# Editing a minibinder against a mixed polar and aromatic nuclease surface

The site posed a problem of mixed chemistry: charged side chains lay among tyrosines and exposed backbone, so a binder had to pair charges, satisfy hydrogen bonds and cover nonpolar surface together. The target was a Phage-Barnase-EndoU-ColicinE5/D-RelE like nuclease 3 domain-containing protein, and the binder had 63 residues. All structures and binding effects described here were computed, not measured.

Target sequence: MAYESVFNGTNRYKVLREGREYINKVAERHGAVANGIYVTMDHHIVDRIMDHSFPARVFEIIVGRLIKNHQDEILKLANMPAEKRPKHINVYGNKPDSPYMVGITVNKAQTGKVYVNLRTCYKERNSKYRQRIIEAYKIRVKSSSELENAESEVDSDQ

Starting binder: MKKIIKAIKNAKLLGPHEKEILIEMVETGKATPKEIKQKIKDSLGEEAEEAKYLVEILEEESQ

Structure prediction before any mutation:
């Protein structure tokens, strides 16, 4: 069964447009828009996926989990004073030990809308840069089953 | 009022949310022209004809 993604297209104009439409649908489907969270995407994402530097499926998993399962953290970041808010946030963890990162920013508009901008995506290949990424602000995206398992633990101790 | 805002609204390669951010950056005056130019380039790619067009309009209006 072949995986088909709008990001696997060959026309850059079409991929950019349809990729943004896809992300907007994901945000609406997972209730992010209802919570005032809107997602934008820079062209660099499309360039990296189309030149095969970054797998489309991994990008979709990371972004989908971010939007579905981490809205509270996004809102917390948006409500920080701008000068204290991380300027670059690394989103990762489509699988344990995955080297794939999506770089984002989080900002709050004067309208109160929260904008998550998808800036770049990359595979961390250098152990020096991996240490710096570990020390930067980051969000490890969780699957819904990971969240459900953590929530089902019984509090039998004090 | 501003030609850049009309041009952003008419841009074919920007999504609705990318447009909203750019328009707010222009209207509030909190972003410098350099920051706005960089956001246009990030959204569309520096070599895109639409990005060059928007940057030219912005540069004319920031005089």
């Amino acid at each position: 069964m072949a995986y088909e993604s709008v990001f696997n297209g060959t026309n850059r104009y079409k991929v950019l447009r349809e990729g943004r439409e896809y992300i907007n649908k994901v945000a609406e489907r997972h209730g992010a828009v209802a919570n005032g969270i809107y997602v934008t995407m820079d062209h660099h994402i499309v360039d990296r996926i189309m030149d095969h530097s970054f797998p489309a499926r991994v990008f979709e998993i990371i972004v989908g989990r971010l939007i579905k399962n981490h809205q509270d953290e996004i809102l917390k970041l948006a409500n920080m004073p701008a000068e204290k808010r991380p300027k670059h946030i690394n989103v990762y963890g489509n699988k344990p030990d995955s080297p794939y990162m999506v770089g984002i920013t989080v900002n709050k508009a004067q309208t109160g809308k929260v904008y998550v901008n998808l800036r770049t995506c990359y595979k961390e290949r250098n152990s020096k840069y991996r240490q710096r990424i570990i020390e930067a602000y980051k969000i490890r995206v969780k699957s819904s089953s990971e969240l459900e398992n953590a929530e089902s633990e019984v509090d039998s101790d004090q | 009022m501003k030609k850049i805002i009309k041009a952003i609204k008419n841009a074919k390669l920007l999504g609705p949310h990318e447009k909203e951010i750019l328009i707010e950056m222009v209207e509030t005056g909190k972003a410098t022209p350099k920051e706005i130019k960089q956001k246009i380039k990030d959204s569309l790619g520096e070599e895109a004809e639409e990005a060059k067009y928007l940057v030219e309009i912005l540069e004319e209006e920031s005089q």

Each round applied paired edits to the baseline, the best design up to that point.

## Around target Arg20

Round 1 changed leucine 13 to phenylalanine and glutamate 18 to tyrosine, and predicted binding worsened sharply. No reliable pose emerged. Binder Leu13 had rested against target Tyr13, while Glu18 had formed a salt bridge with target Arg20 and a hydrogen bond to the Met41 backbone. Tyrosine could not replace that charge.

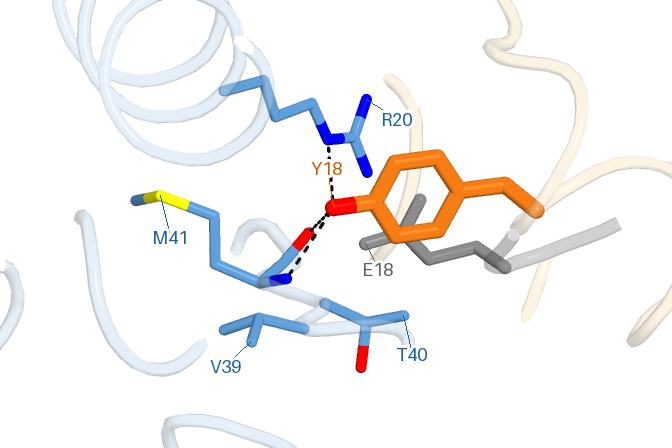
Glutamate 18 to tyrosine near target Arg20, Thr40 and Met41, with the old side chain gray, the new one orange and target residues blue. The close-ups each come from a single predicted structure, whose polar contacts are dashed; some don't hold up in repeat predictions, and the text doesn't count them.

In round 2, glutamate 18 to aspartate and lysine 41 to arginine made the binder far less sticky in the prediction. Its placement became uncertain although both charges were kept. Binder Lys41 had only grazed target His43, so the likelier cause was aspartate's shorter reach.

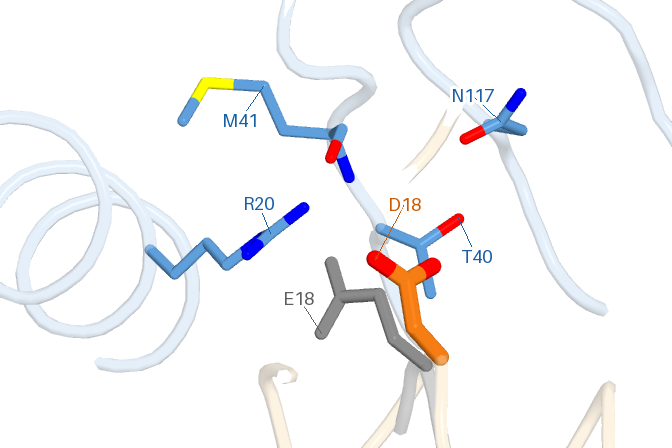
Glutamate 18 to aspartate, overlaid on the baseline pose near target Arg20 and Met41.

## The edge at target Ala109 and Gln110

The round 3 variant, glutamate 24 to phenylalanine with leucine 44 to isoleucine, was predicted to be severely impaired. It lacked a dependable pose. Binder Glu24 had lain against target Ala109 and Gln110 and hydrogen-bonded to the latter's backbone, which a phenyl ring cannot do. Leu44 had been marginal.

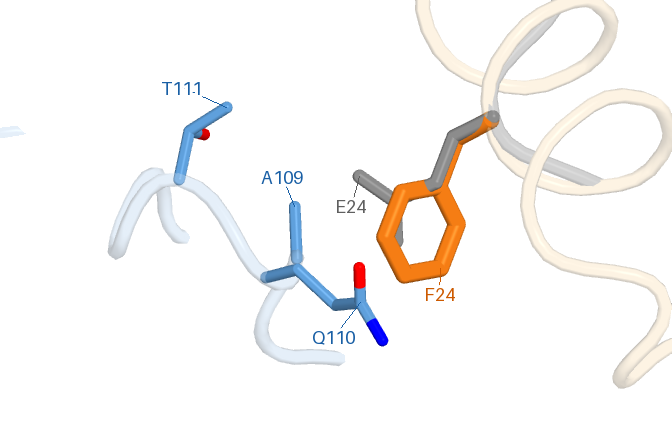
Glutamate 24 to phenylalanine, overlaid on the baseline pose near target Ala109 and Gln110.

Round 4 tested glutamate 24 to aspartate and lysine 39 to glutamine, and computed binding fell steeply. The complex was unresolved. Aspartate may have fallen short of the target's Gln110 backbone, and glutamine removed the charge that had paired with target Asp42.

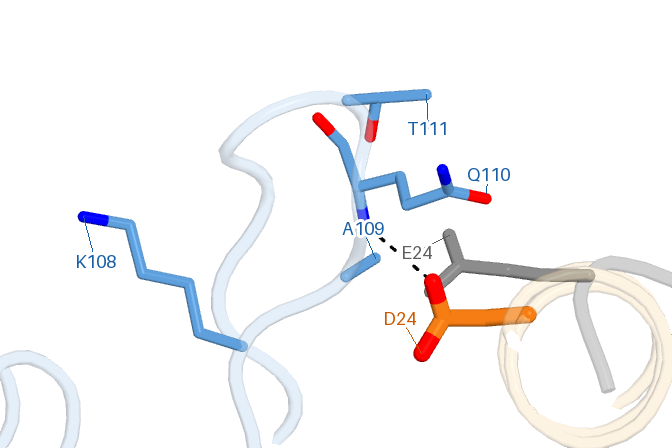
Glutamate 24 to aspartate near target Ala109, Gln110 and Thr111.

## Around target Asp42

In round 5, lysine 39 to arginine and glutamate 49 to proline rendered the modelled binder stickier. Arg39 kept the salt bridge to target Asp42, and Pro49, in helix 4, brushed target Tyr13 where glutamate had made no lasting contact. Arginine's broader charged group or proline's rigidity may have helped. Both edits entered the baseline.

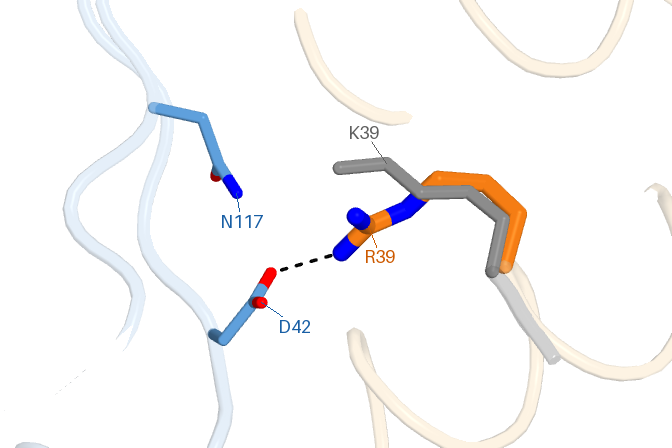
Lysine 39 to arginine near target Asp42 and Asn117.

With arginine 39 to histidine and serine 43 to alanine, the round 6 variant was much weaker in predicted binding. Histidine, shorter and mostly neutral, lost the bridge to target Asp42. Alanine kept the backbone hydrogen bond to target Arg20 but lost the one from serine's hydroxyl. Binder His17 gained a bond to target Asn24, while Ile21 and Glu24 slipped from target Thr40 and Gln110, respectively.

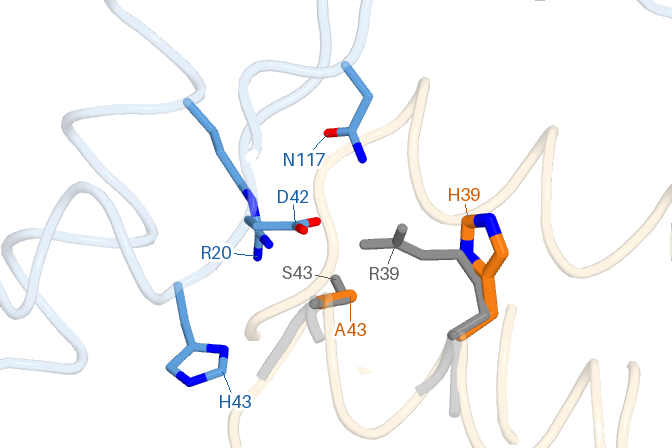
Serine 43 to alanine and arginine 39 to histidine near target Arg20, Asp42 and His43.

## Binder helix 2 and the surrounding contacts

Round 7 introduced lysine 12 to methionine and proline 16 to methionine, and predicted binding deteriorated greatly. No credible pose remained. The original residues had only skimmed target Arg17 and Asn24, respectively, so contacts did not explain the loss.

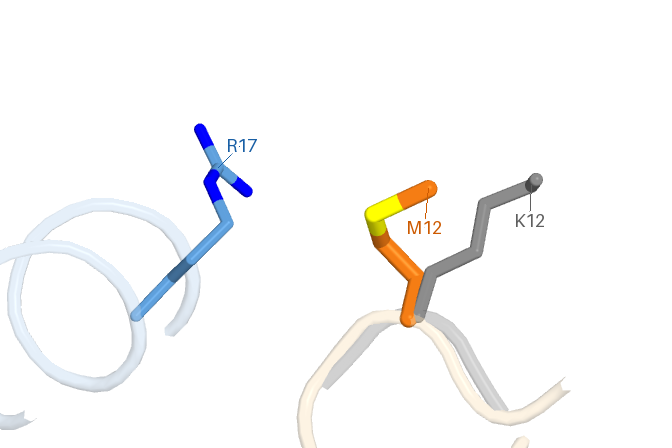
Lysine 12 to methionine, overlaid on the baseline pose near target Arg17.

Glutamate 20 to aspartate and leucine 44 to glutamate left the round 8 binder far less adherent in the model. Its position was undefined. Binder Glu20 had bridged to target Lys113 and hydrogen-bonded to Tyr115, which a shorter acid might not manage. Glu44 also put charge where leucine had lightly met target Leu16, Arg20 and His43.

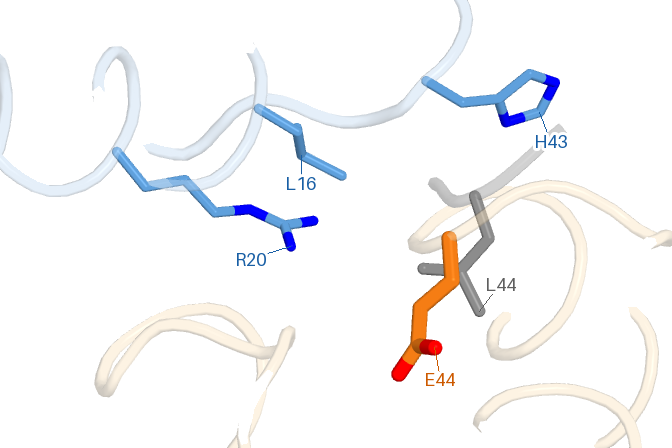
Leucine 44 to glutamate near target Leu16, Arg20 and His43.

The round 9 variant, glutamate 24 to alanine with serine 43 to lysine, was heavily impaired in computed binding. It found no trustworthy pose. Alanine lacked the group that had bonded to target Gln110, and lysine plausibly brought crowding and repulsion beside target Arg20.

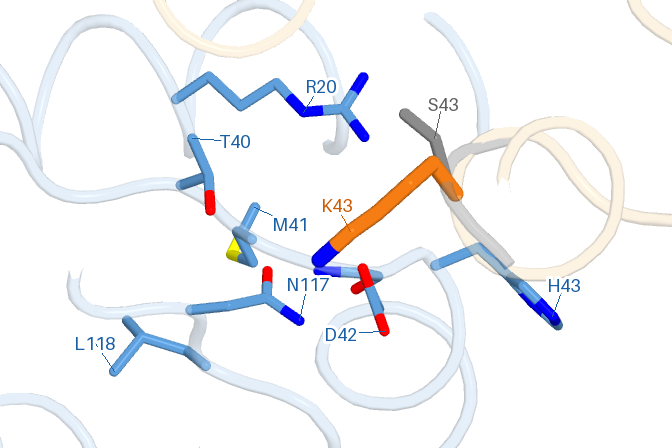
Serine 43 to lysine, overlaid on the baseline pose near target Arg20, Asp42 and His43.

Round 10 changed leucine 14 to valine and lysine 30 to arginine, and predicted binding dropped sharply. The binder could not be placed reliably. These loop residues had made only glancing contact with target Arg20 and Gln110, respectively, leaving the result unexplained.

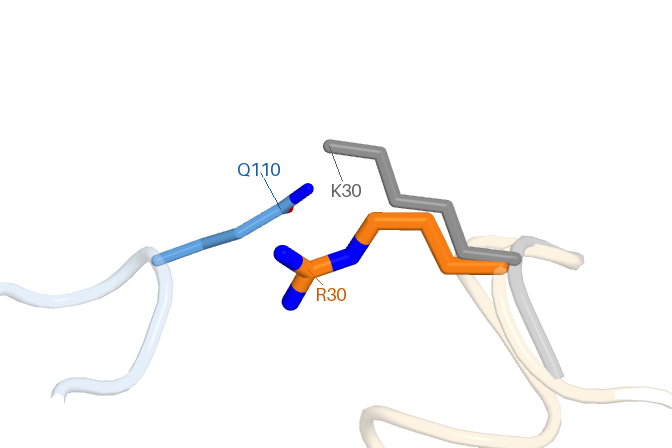
Lysine 30 to arginine, overlaid on the baseline pose near target Gln110.

In round 11, glutamate 20 to alanine and proline 49 to leucine made the modelled binder much less sticky. Ala20 met target Tyr38 but gave up the bonds to Lys113 and Tyr115, and Leu49 lost touch with target Tyr13. Binder Pro16 and His17 gained contacts with target Asn24 and Val39, while Glu24 left Ala109 and Gln110, suggesting that helix 2 had shifted.

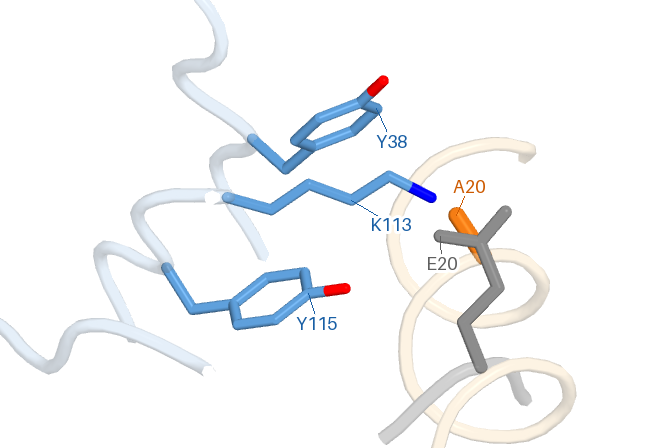
Glutamate 20 to alanine near target Tyr38, Lys113 and Tyr115.

## The binder's loops and the helices beside them

The round 12 variant, leucine 13 to glutamine with glycine 45 to leucine, was predicted to bind far more weakly. Gln13 preserved leucine's contacts, and Leu45 settled against target Arg12, Tyr13, Leu16 and His43, where glycine had merely neared His43. However, binder Glu20 lost its bond to target Tyr115, and Glu24 traded target Gln110 for Thr111. The added bulk may have displaced the binder.

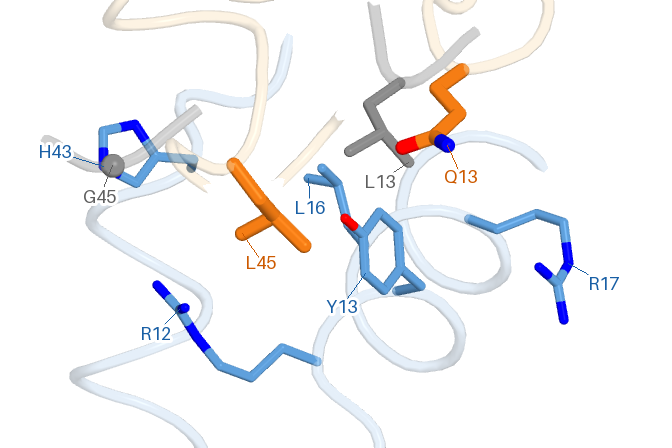
Leucine 13 to glutamine and glycine 45 to leucine near target Tyr13, Leu16 and His43.

Round 13 combined threonine 28 to asparagine with leucine 44 to lysine, and computed binding worsened markedly. No firm pose was obtained. Binder Thr28 had leaned on target Gln110, and Lys44 placed a charge near target Leu16 and Arg20. With round 8, this suggested that position 44 preferred a nonpolar residue.

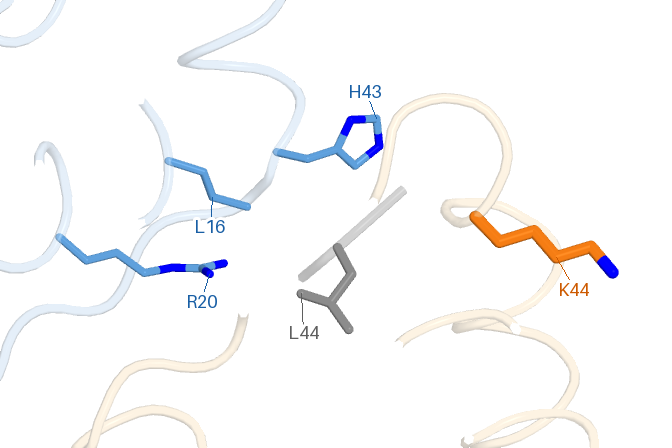
Leucine 44 to lysine, overlaid on the baseline pose near target Leu16, Arg20 and His43.

Proline 16 to glutamine and glutamate 24 to leucine left the round 14 binder far less sticky in the prediction. Its pose was doubtful. Leucine offered bulk but no hydrogen bond to target Gln110, and removing proline may have loosened the start of helix 2.

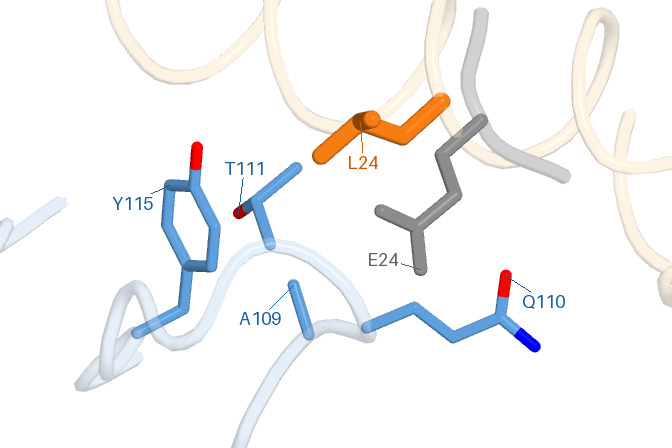
Glutamate 24 to leucine near target Ala109, Gln110 and Thr111.

In round 15, the variant with leucine 14 to tyrosine and glycine 45 to glutamate was badly impaired in predicted binding. It had no convincing placement. The old residues' faint contacts with target Arg20 and His43 explained little, although the binder's loop may have needed glycine's small size or flexibility.

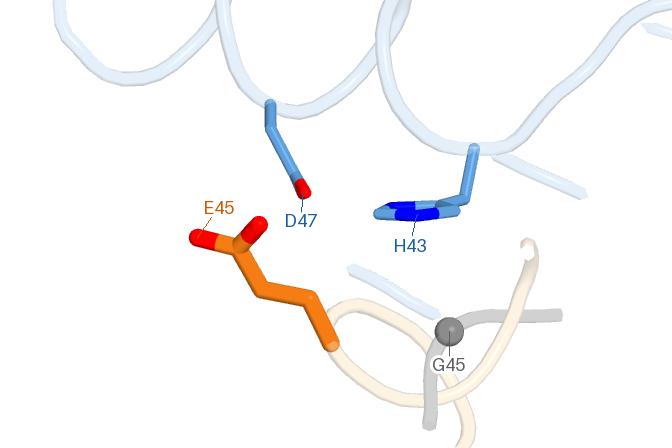
Glycine 45 to glutamate, overlaid on the baseline pose near target His43 and Asp47.

Round 16 paired leucine 13 to phenylalanine with glutamate 24 to lysine, and modelled binding declined steeply. The pose was again uncertain. Phenylalanine may have fitted poorly against target Tyr13, and lysine could not accept a hydrogen bond from the target's Gln110 backbone.

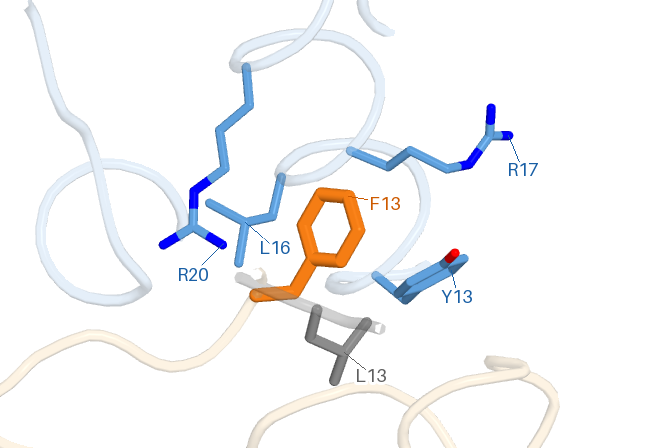
Leucine 13 to phenylalanine near target Tyr13, Arg17 and Arg20.

In round 17, lysine 41 to glutamate and leucine 44 to isoleucine made the binder stickier in the prediction. Both positions kept their light contacts, and binder Ser43 gained a backbone-to-backbone hydrogen bond with target His43, perhaps through a small adjustment of helix 3. Neither edit was isolated, and both were kept. Isoleucine's acceptance here pointed to Phe24 as the likelier liability in round 3.

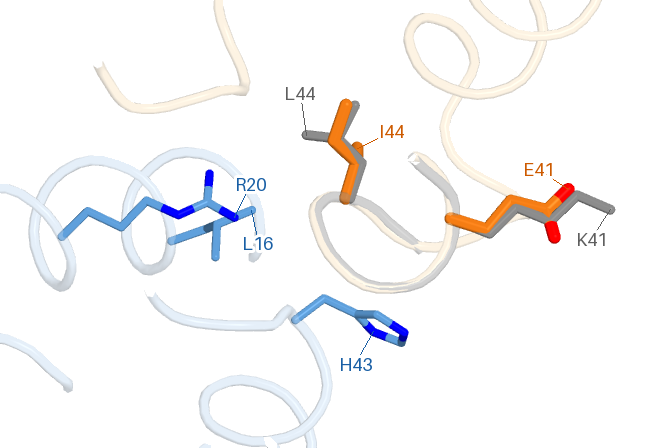
Leucine 44 to isoleucine and lysine 41 to glutamate near target Leu16, Arg20 and His43.

## The interface as a whole

The round 17 design was the best overall, carrying Arg39, Glu41, Ile44 and Pro49. It had a confidently modelled interface and better predicted binding than the start.

Final binder: MKKIIKAIKNAKLLGPHEKEILIEMVETGKATPKEIKQRIEDSIGEEAPEAKYLVEILEEESQ

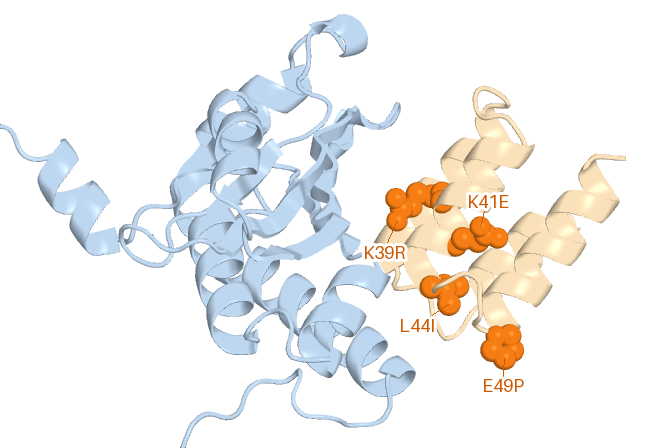
The final complex, with the target pale blue, the binder pale orange and side chains that differ from the start as orange spheres.

Because edits came in pairs, preferences at single positions remained inferences. The predictions favored full-length glutamates along binder helix 2: Glu18 for target Arg20 and the Met41 backbone, Glu20 for Lys113 and Tyr115, and Glu24 for the Gln110 backbone. Binder His17 and Ile21, never edited, covered target Tyr38, Thr40 and Tyr115, while Leu13 lay against Tyr13.

On helix 3, the predictions favored a long cation at 39 facing target Asp42, a small serine at 43 beside target Arg20 and His43, and a branched nonpolar residue at 44. They disfavored shortening or replacing the three glutamates, charging position 44 and enlarging Gly45. Extra nonpolar contact did not compensate when the polar bonds were lost.